Scientist: How does a small protein grip a broad patch of greasy helices with charged side chains scattered through it? The target is a restriction endonuclease from Rhizobiaceae, and the binder is a 66-residue minibinder with two helices joined by a loop.

Target: MKVMGTIEQCREKLWSDLNQLLAAIRAISLESLSSVDDAMSVLFSLRKKIYEDLNQIQHEHALIKALEWLIVYRPAVQTFNWHWNPRSTGTMNEPDLQGIFGDEVRIAAEVTTSGNPKGVIDNRMAKTLAKLSIMSGDRFYFVVSPSMAKRARTKVAKSGYEIVVVDLSEAI

Starting binder: MSRKRKRELAWQFGEFFNEYAPEIDYLLVKKGYYSGGKKKPLTEKDKKIARKFLKKFKKFIKKLLS

In silico complex, binder last:
């Protein structure tokens, strides 16, 4: 977990990362995409550098929006010591977002930017909700689409988890 | 270009990649770009999938460059 600065510091980091990504995308040569064989090297580079960086930027953005939502929901949480995993570098036992007051974890949250709850995404959702269900504090699962929210609420209800599912789709 | 427009373009790029990520990873695994020693030639069916993706991707990148 890393200490979360101010929301404005997080926004400036997001903006810097975004500008770097867009510069990398603009540098792609269309000629390198002319044939399948030539393009496989470019696709690998995109997958390892640009695609992963973009997913992390989207996750950073959703984390910022999740914290903004929590402050509107319960203004007192603004005074918490906030920690986050913006680049998905945390351990399997750490949430994406954590609010601490004194010595106690008061909020634990997971954030996904996946849009379609099918296949691998559905399996990961189940694992993430199970992981979150055993964490201390008030527990939130943030999603960015109505279909993800619906699927998550179904899983929470079936398993009896005490997790609040929040749909950020209108906020992003 | 505005911050809002730049964010919108990056999100559109992300949506495009999320839609095709399984196909891209399948092709890359088969061509041996990941560990595991599973190098195999692309079949004609695989090449057809790749060509469809590349056509859509080139159109999308041209949009970003304009």
């Amino acid at each position: 977990m890393k200490v979360m600065g101010t929301i404005e510091q997080c926004r400036e980091k997001l903006w810097s990362d975004l500008n770097q990504l867009l510069a990398a995308i603009r540098a792609i040569s269309l000629e390198s995409l002319s044939s399948v064989d030539d393009a496989m090297s470019v696709l690998f580079s995109l997958r390892k550098k640009i695609y992963e960086d973009l997913n992390q930027i989207q996750h950073e953005h959703a984390l910022i929006k999740a914290l903004e939502w929590l402050i509107v929901y319960r203004p007192a949480v603004q005074t918490f010591n906030w920690h986050w995993n913006p680049r998905s570098t945390g351990t399997m036992n750490e949430p994406d977002l954590q609010g601490i007051f004194g010595d106690e974890v008061r909020i634990a949250a997971e954030v996904t930017t996946s849009g379609n709850p099918k296949g691998v995404i559905d399996n990961r959702m189940a694992k993430t909700l199970a992981k979150l269900s055993i964490m201390s504090g008030d527990r939130f699962y943030f999603v960015v689409s109505p279909s993800m929210a619906k699927r998550a609420r179904t899983k929470v209800a079936k398993s009896g988890y005490e997790i609040v599912v929040v749909d950020l789709s209108e906020a992003i | 270009m505005s911050r809002k427009r730049k964010r919108e373009l990056a999100w559109q790029f992300g949506e495009f990649f999320n839609e095709y990520a399984p196909e891209i990873d399948y092709l890359l695994v088969k061509k041996g770009y990941y560990s595991g020693g599973k190098k195999k030639p692309l079949t004609e069916k695989d090449k057809k999938i790749a060509r469809k993706f590349l056509k859509k991707f080139k159109k999308f990148i041209k949009k970003l460059l304009s």

Colleague: It has to cover the hydrocarbon while accommodating the polar groups. Here, binder Phe13, Phe17, Leu28 and Phe57 lie against the target's hydrophobic surface, while binder Arg3 and Asp25 pair with target Glu12 and Arg47. All the structures and binding effects are computed estimates, untested by experiment.

Scientist: The starting binder is the running best, then. If the first round introduces D25Q and K58I, what happens to binding?

Colleague: Predicted binding drops sharply, and the model cannot place the binder reliably. Binder Asp25 forms a salt bridge with target Arg47, and Lys58 rests on target Leu33. The replacements remove both charges and put a branched side chain at 58, but their effects can't be separated.

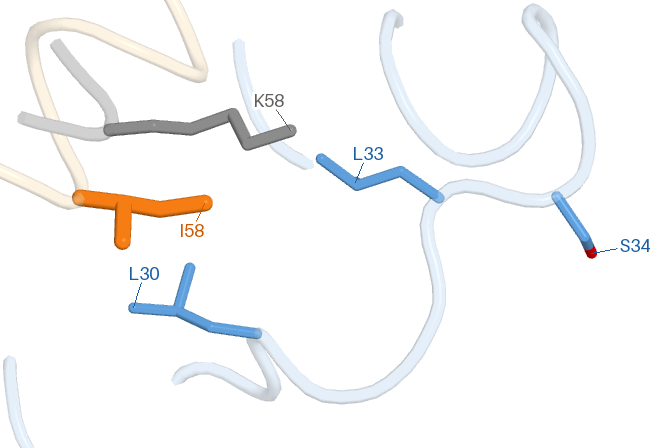
K58I near target Leu30, Leu33 and Ser34, with the old side chain gray, the new one orange and target residues blue. The close-ups each come from a single predicted structure, whose polar contacts are dashed; the text goes by what most predictions agree on, which may be fewer bonds.

Scientist: Are L27M and L28M together favourable or unfavourable?

Colleague: Strongly unfavourable in the prediction, with no dependable docked structure. Both binder leucines touch target Met40, and Leu28 also reaches target Phe44 and Arg47. Methionine is hydrophobic too, but longer and more flexible, so shape may matter here.

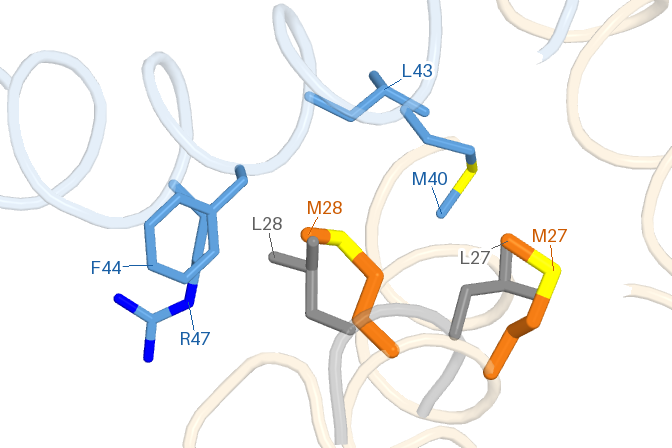
L27M and L28M beside target Met40, Leu43, Phe44 and Arg47.

Scientist: Gain, loss or no change from R3S with L27M?

Colleague: A large predicted loss, leaving the binder's position uncertain. Binder Arg3 pairs with target Glu12 and lies against Trp15, and serine has neither its charge nor its reach. But L27M also features in the previous loss, so Arg3 may not be the cause.

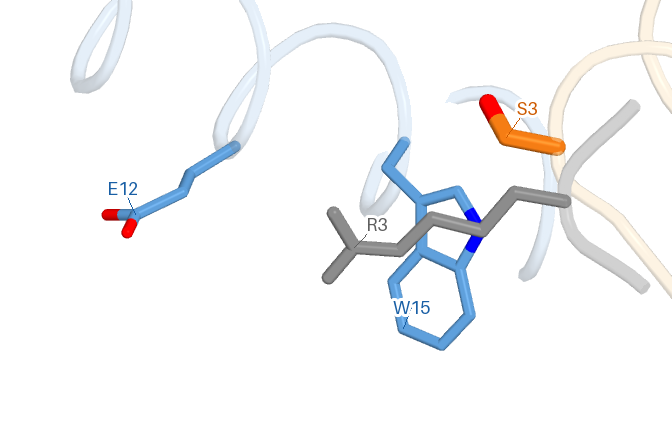
R3S with target Glu12 and Trp15.

Scientist: Following K6L alone, how does the binder compare with the running best?

Colleague: It is predicted to bind worse. Binder Lys6 touches target Trp15 and Leu22 and hydrogen-bonds to Asn19. Leucine keeps the hydrophobic contacts and adds target Leu18, but cannot make that bond. The trade may be a poor one in this design, though contacts also shift elsewhere, including binder Ala50 leaving target Val36.

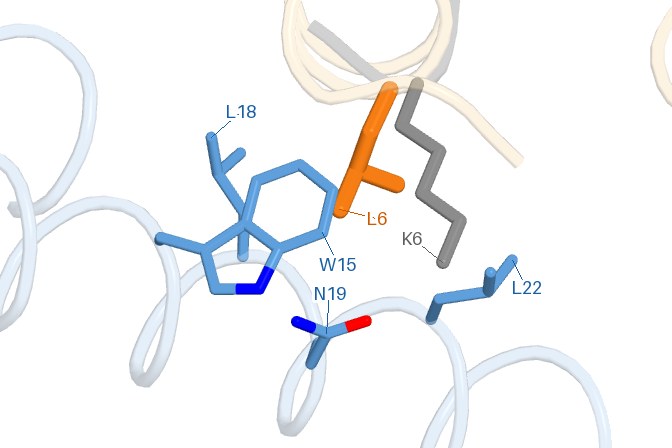
K6L among target Trp15, Leu18, Asn19 and Leu22.

Scientist: Suppose A50S and L65M go in. What happens to binding?

Colleague: It is expected to fall steeply, and no convincing complex emerges. Binder Ala50 sits against target Val36, where a serine hydroxyl might lack a partner. At the helix end, binder Leu65 leans on target Arg26, and methionine might fit less well. Either could be responsible.

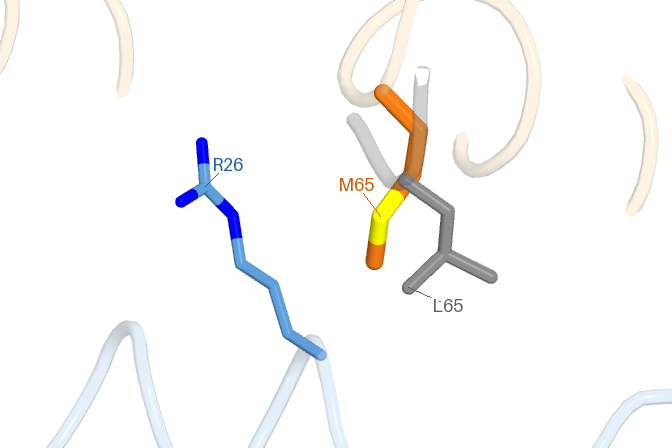
L65M next to target Arg26.

Scientist: Would you call N18A with L27Y favourable or unfavourable?

Colleague: Very unfavourable, by the model, which finds no reliable binding arrangement. Alanine cannot make binder Asn18's hydrogen bond to target Tyr51, and tyrosine puts a bulky ring where binder Leu27 meets target Met40. Each round altering Leu27 has done badly, though always with a second replacement.

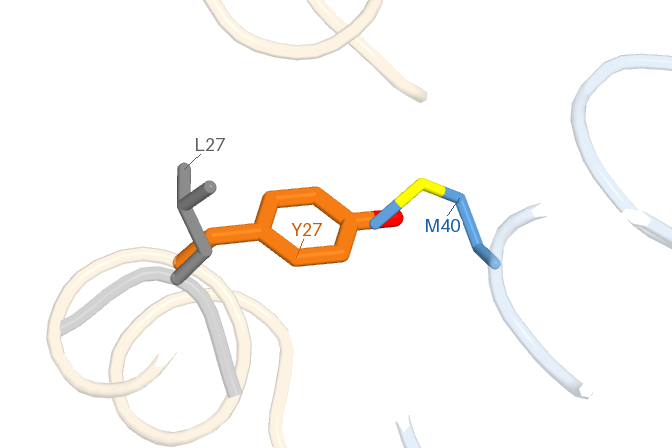
L27Y beside target Met40.

Scientist: Do R51F and L54K bring a gain, a loss or no change?

Colleague: A heavy computed loss, with the docking unresolved. Binder Arg51 only grazes target Val36, while binder Leu54 rests on target Ala39. Putting lysine's charge against that nonpolar surface is a plausible cost, but the new phenylalanine could contribute.

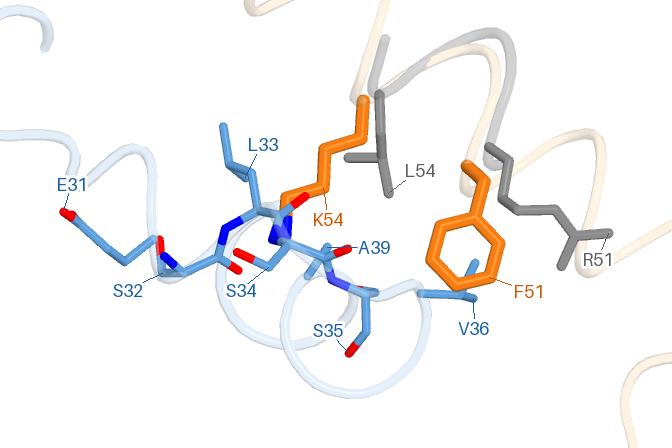
R51F and L54K, overlaid on the earlier design's pose, near target Leu33, Val36 and Ala39.

Scientist: With D25E and L28I, how does it compare with the running best?

Colleague: It is predicted to bind far worse, with no trustworthy placement. Glutamate keeps the charge facing target Arg47 but lengthens the side chain. Isoleucine branches closer to the backbone than binder Leu28, which might spoil the fit against target Met40 and Phe44. Even conservative replacements can be costly in combination.

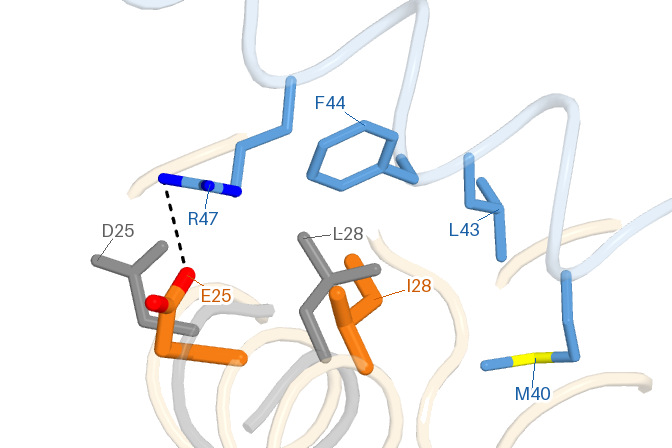
D25E and L28I with target Met40, Leu43, Phe44 and Arg47.

Scientist: What happens to binding if K6L comes with K31R?

Colleague: Predicted binding increases, and this pair becomes the running best. Binder Leu6 contacts target Trp15, Leu18, Asn19 and Leu22. Binder Arg31 keeps lysine's contact with target Met40 and adds a salt bridge to Asp37. Since K6L alone does worse, K31R makes the difference in this background, possibly through that new charge pair.

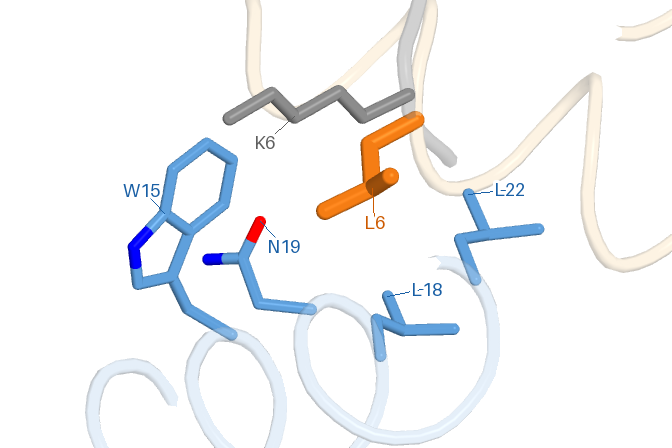
K6L against target Trp15, Leu18, Asn19 and Leu22.

Scientist: On that design, are R7L and D25I favourable or unfavourable?

Colleague: Neither; the prediction looks neutral, so they aren't carried forward. Binder Leu7 keeps arginine's contact with target His61 and adds Leu18. Binder Ile25 touches target Arg47 but gives up the salt bridge. The effects may offset each other, but that bridge seems dispensable here, which cautions against blaming its loss for the D25Q result.

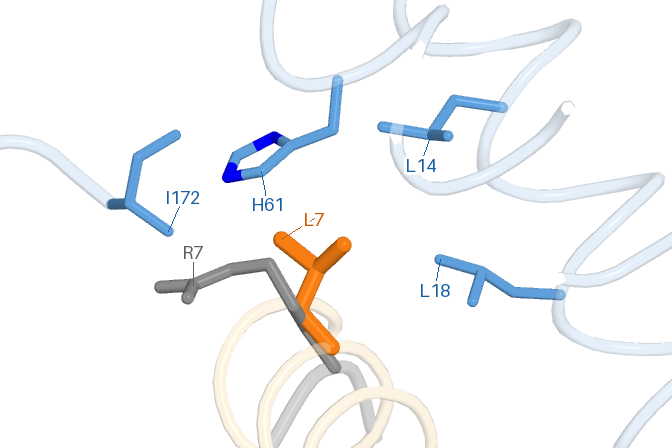
R7L near target Leu14, Leu18, His61 and Ile172.

Scientist: Gain, loss or no change from K62R?

Colleague: A predicted loss, so binder Lys62 stays. Both side chains are positive and both lie against target Leu30. The contacts don't explain the difference.

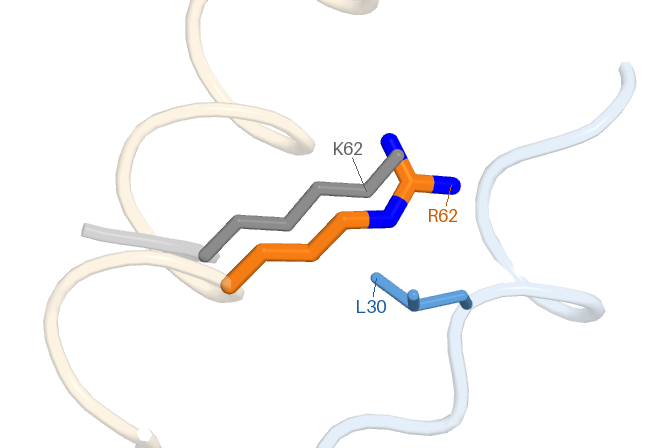
K62R beside target Leu30.

Scientist: After A10G and L42M, how does the binder stand against the running best?

Colleague: Its expected binding is much weaker, and the model settles on no clear complex. Binder Ala10 lightly touches target Leu18, Leu21, Leu22 and Leu54, while Leu42 in the binder's loop brushes target Val36. Glycine removes a methyl group and tends to destabilize helices, which could explain it, though the methionine may share the blame.

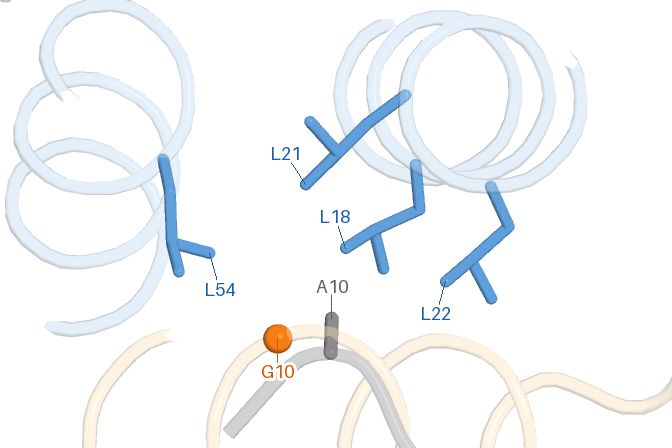
A10G, superimposed on the earlier design's pose, with target Leu18, Leu21, Leu22 and Leu54.

Scientist: Say the next round introduces R7W and L28D. What does binding do?

Colleague: It decreases greatly in the prediction. Binder Trp7 adds target Leu14, Trp15 and Leu18 to the His61 contact. Binder Asp28 keeps target Phe44 and forms a salt bridge with Arg47, but loses Met40. Binder Trp11 also slips off target Leu54 and Ile57. Burying a charge at 28 or crowding at 7 could outweigh the new contacts.

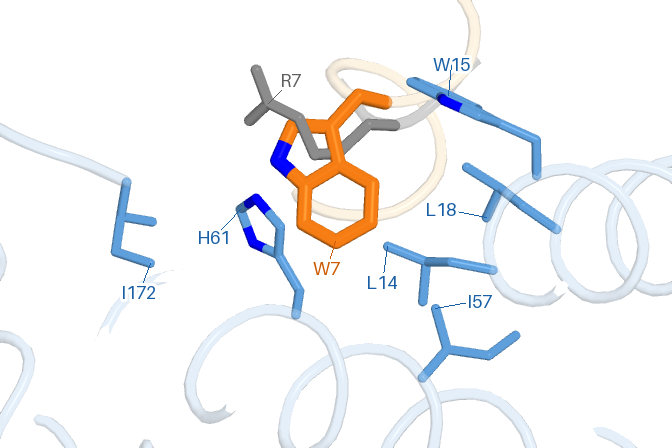
R7W among target Leu14, Trp15, Leu18, Ile57, His61 and Ile172.

Scientist: Is A21V with R31H favourable or unfavourable?

Colleague: Favourable, as modelled, and both enter the running best. Binder Ala21 has no consistent target contact, whereas valine reaches target Tyr51. Binder His31 stays on target Met40 but loses the Asp37 salt bridge, so that bridge isn't required. Valine may be filling a gap, though neither replacement can take the credit alone.

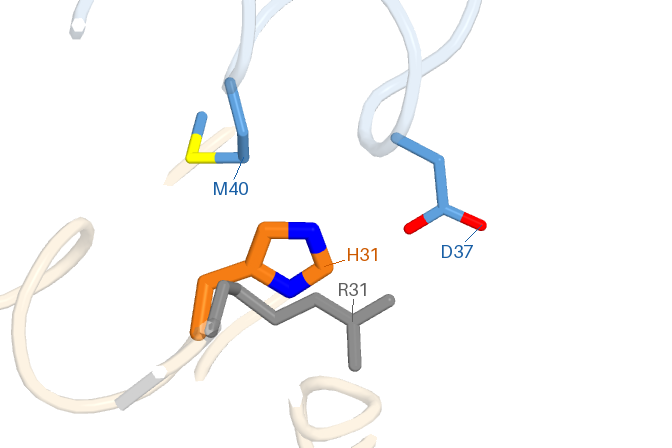
R31H near target Asp37 and Met40.

Scientist: And I24V: gain, loss or no change?

Colleague: A predicted gain, giving a new running best. Binder Ile24 makes no lasting contact, and valine only skims target Leu43 and Arg47. Elsewhere, binder Val21 gains target Arg47 and binder Leu54 gains target Val36 and Leu43, while some contacts go, including binder Leu27 with target Met40. The smaller side chain may let the helices settle differently.

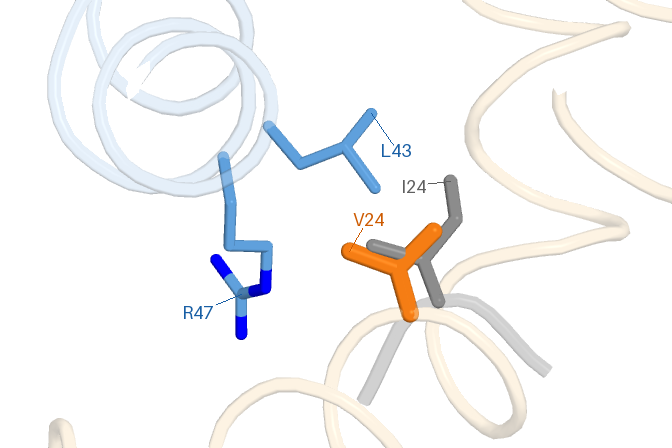
I24V beside target Leu43 and Arg47.

Scientist: Following W11Y and K58H, how does it compare with the running best?

Colleague: It is predicted to bind far worse. Binder Trp11 spans target Leu18, Leu54, Gln58 and His61; tyrosine hydrogen-bonds to His61 but loses Leu18. Binder His58 leaves target Leu33 to bond with the backbone of Ser29, and binder Phe57 loses Leu33 too. New hydrogen bonds may not repay the lost hydrophobic cover.

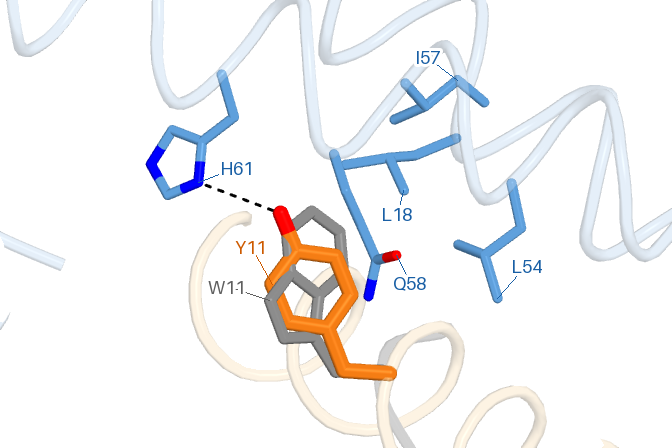
W11Y with target Leu18, Leu54, Ile57, Gln58 and His61.

Scientist: Which design is best overall?

Colleague: The one from the I24V round, carrying K6L, A21V, I24V and K31H relative to the start. Its modelled interface is confident, and its predicted binding is far better than the starting binder's.

Final binder: MSRKRLRELAWQFGEFFNEYVPEVDYLLVKHGYYSGGKKKPLTEKDKKIARKFLKKFKKFIKKLLS

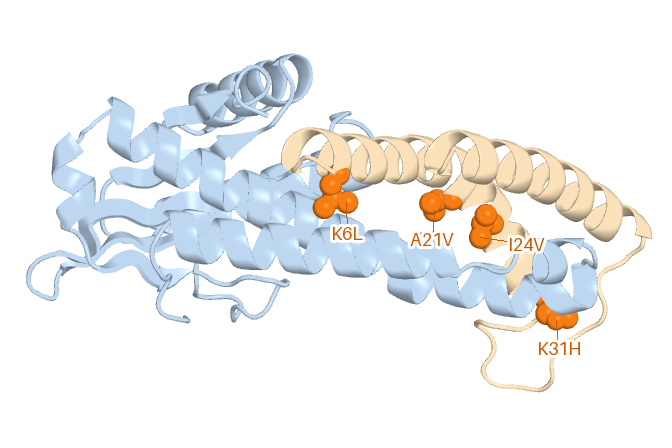
The final complex, with the target pale blue, the binder pale orange and side chains that differ from the start as orange spheres.

Scientist: So what does this target want from a binder?

Colleague: The predictions favour a continuous hydrophobic face. On the binder's first helix, aromatic Trp11, Phe13 and Phe17 cover target Leu18, Ile25, Leu46 and Tyr51. Binder Leu28 and the loop's Tyr33 and Tyr34 gather around target Phe44. On the second helix, binder Phe53, Leu54, Phe57 and Ile61 cover target Leu30, Leu33 and Leu43. Several of these are never varied, so their case rests on contacts alone.

The best design also has compact valines at binder positions 21 and 24, histidine at 31 against target Met40, and leucine at 6, which is unfavourable by itself. Binder Arg3, Asn18 and Asp25 supply polar partners for target Glu12, Tyr51 and Arg47, though the last pairing appears negotiable.

The predictions argue against arginine at binder position 62. With less certainty, since the replacements come in pairs, they discourage charges at 28 and 54, glycine at 10, a smaller ring at 11, and reshaping Leu27, Leu28 or Lys58. An extra salt bridge or hydrogen bond seems a poor exchange for a well-fitted hydrophobic contact.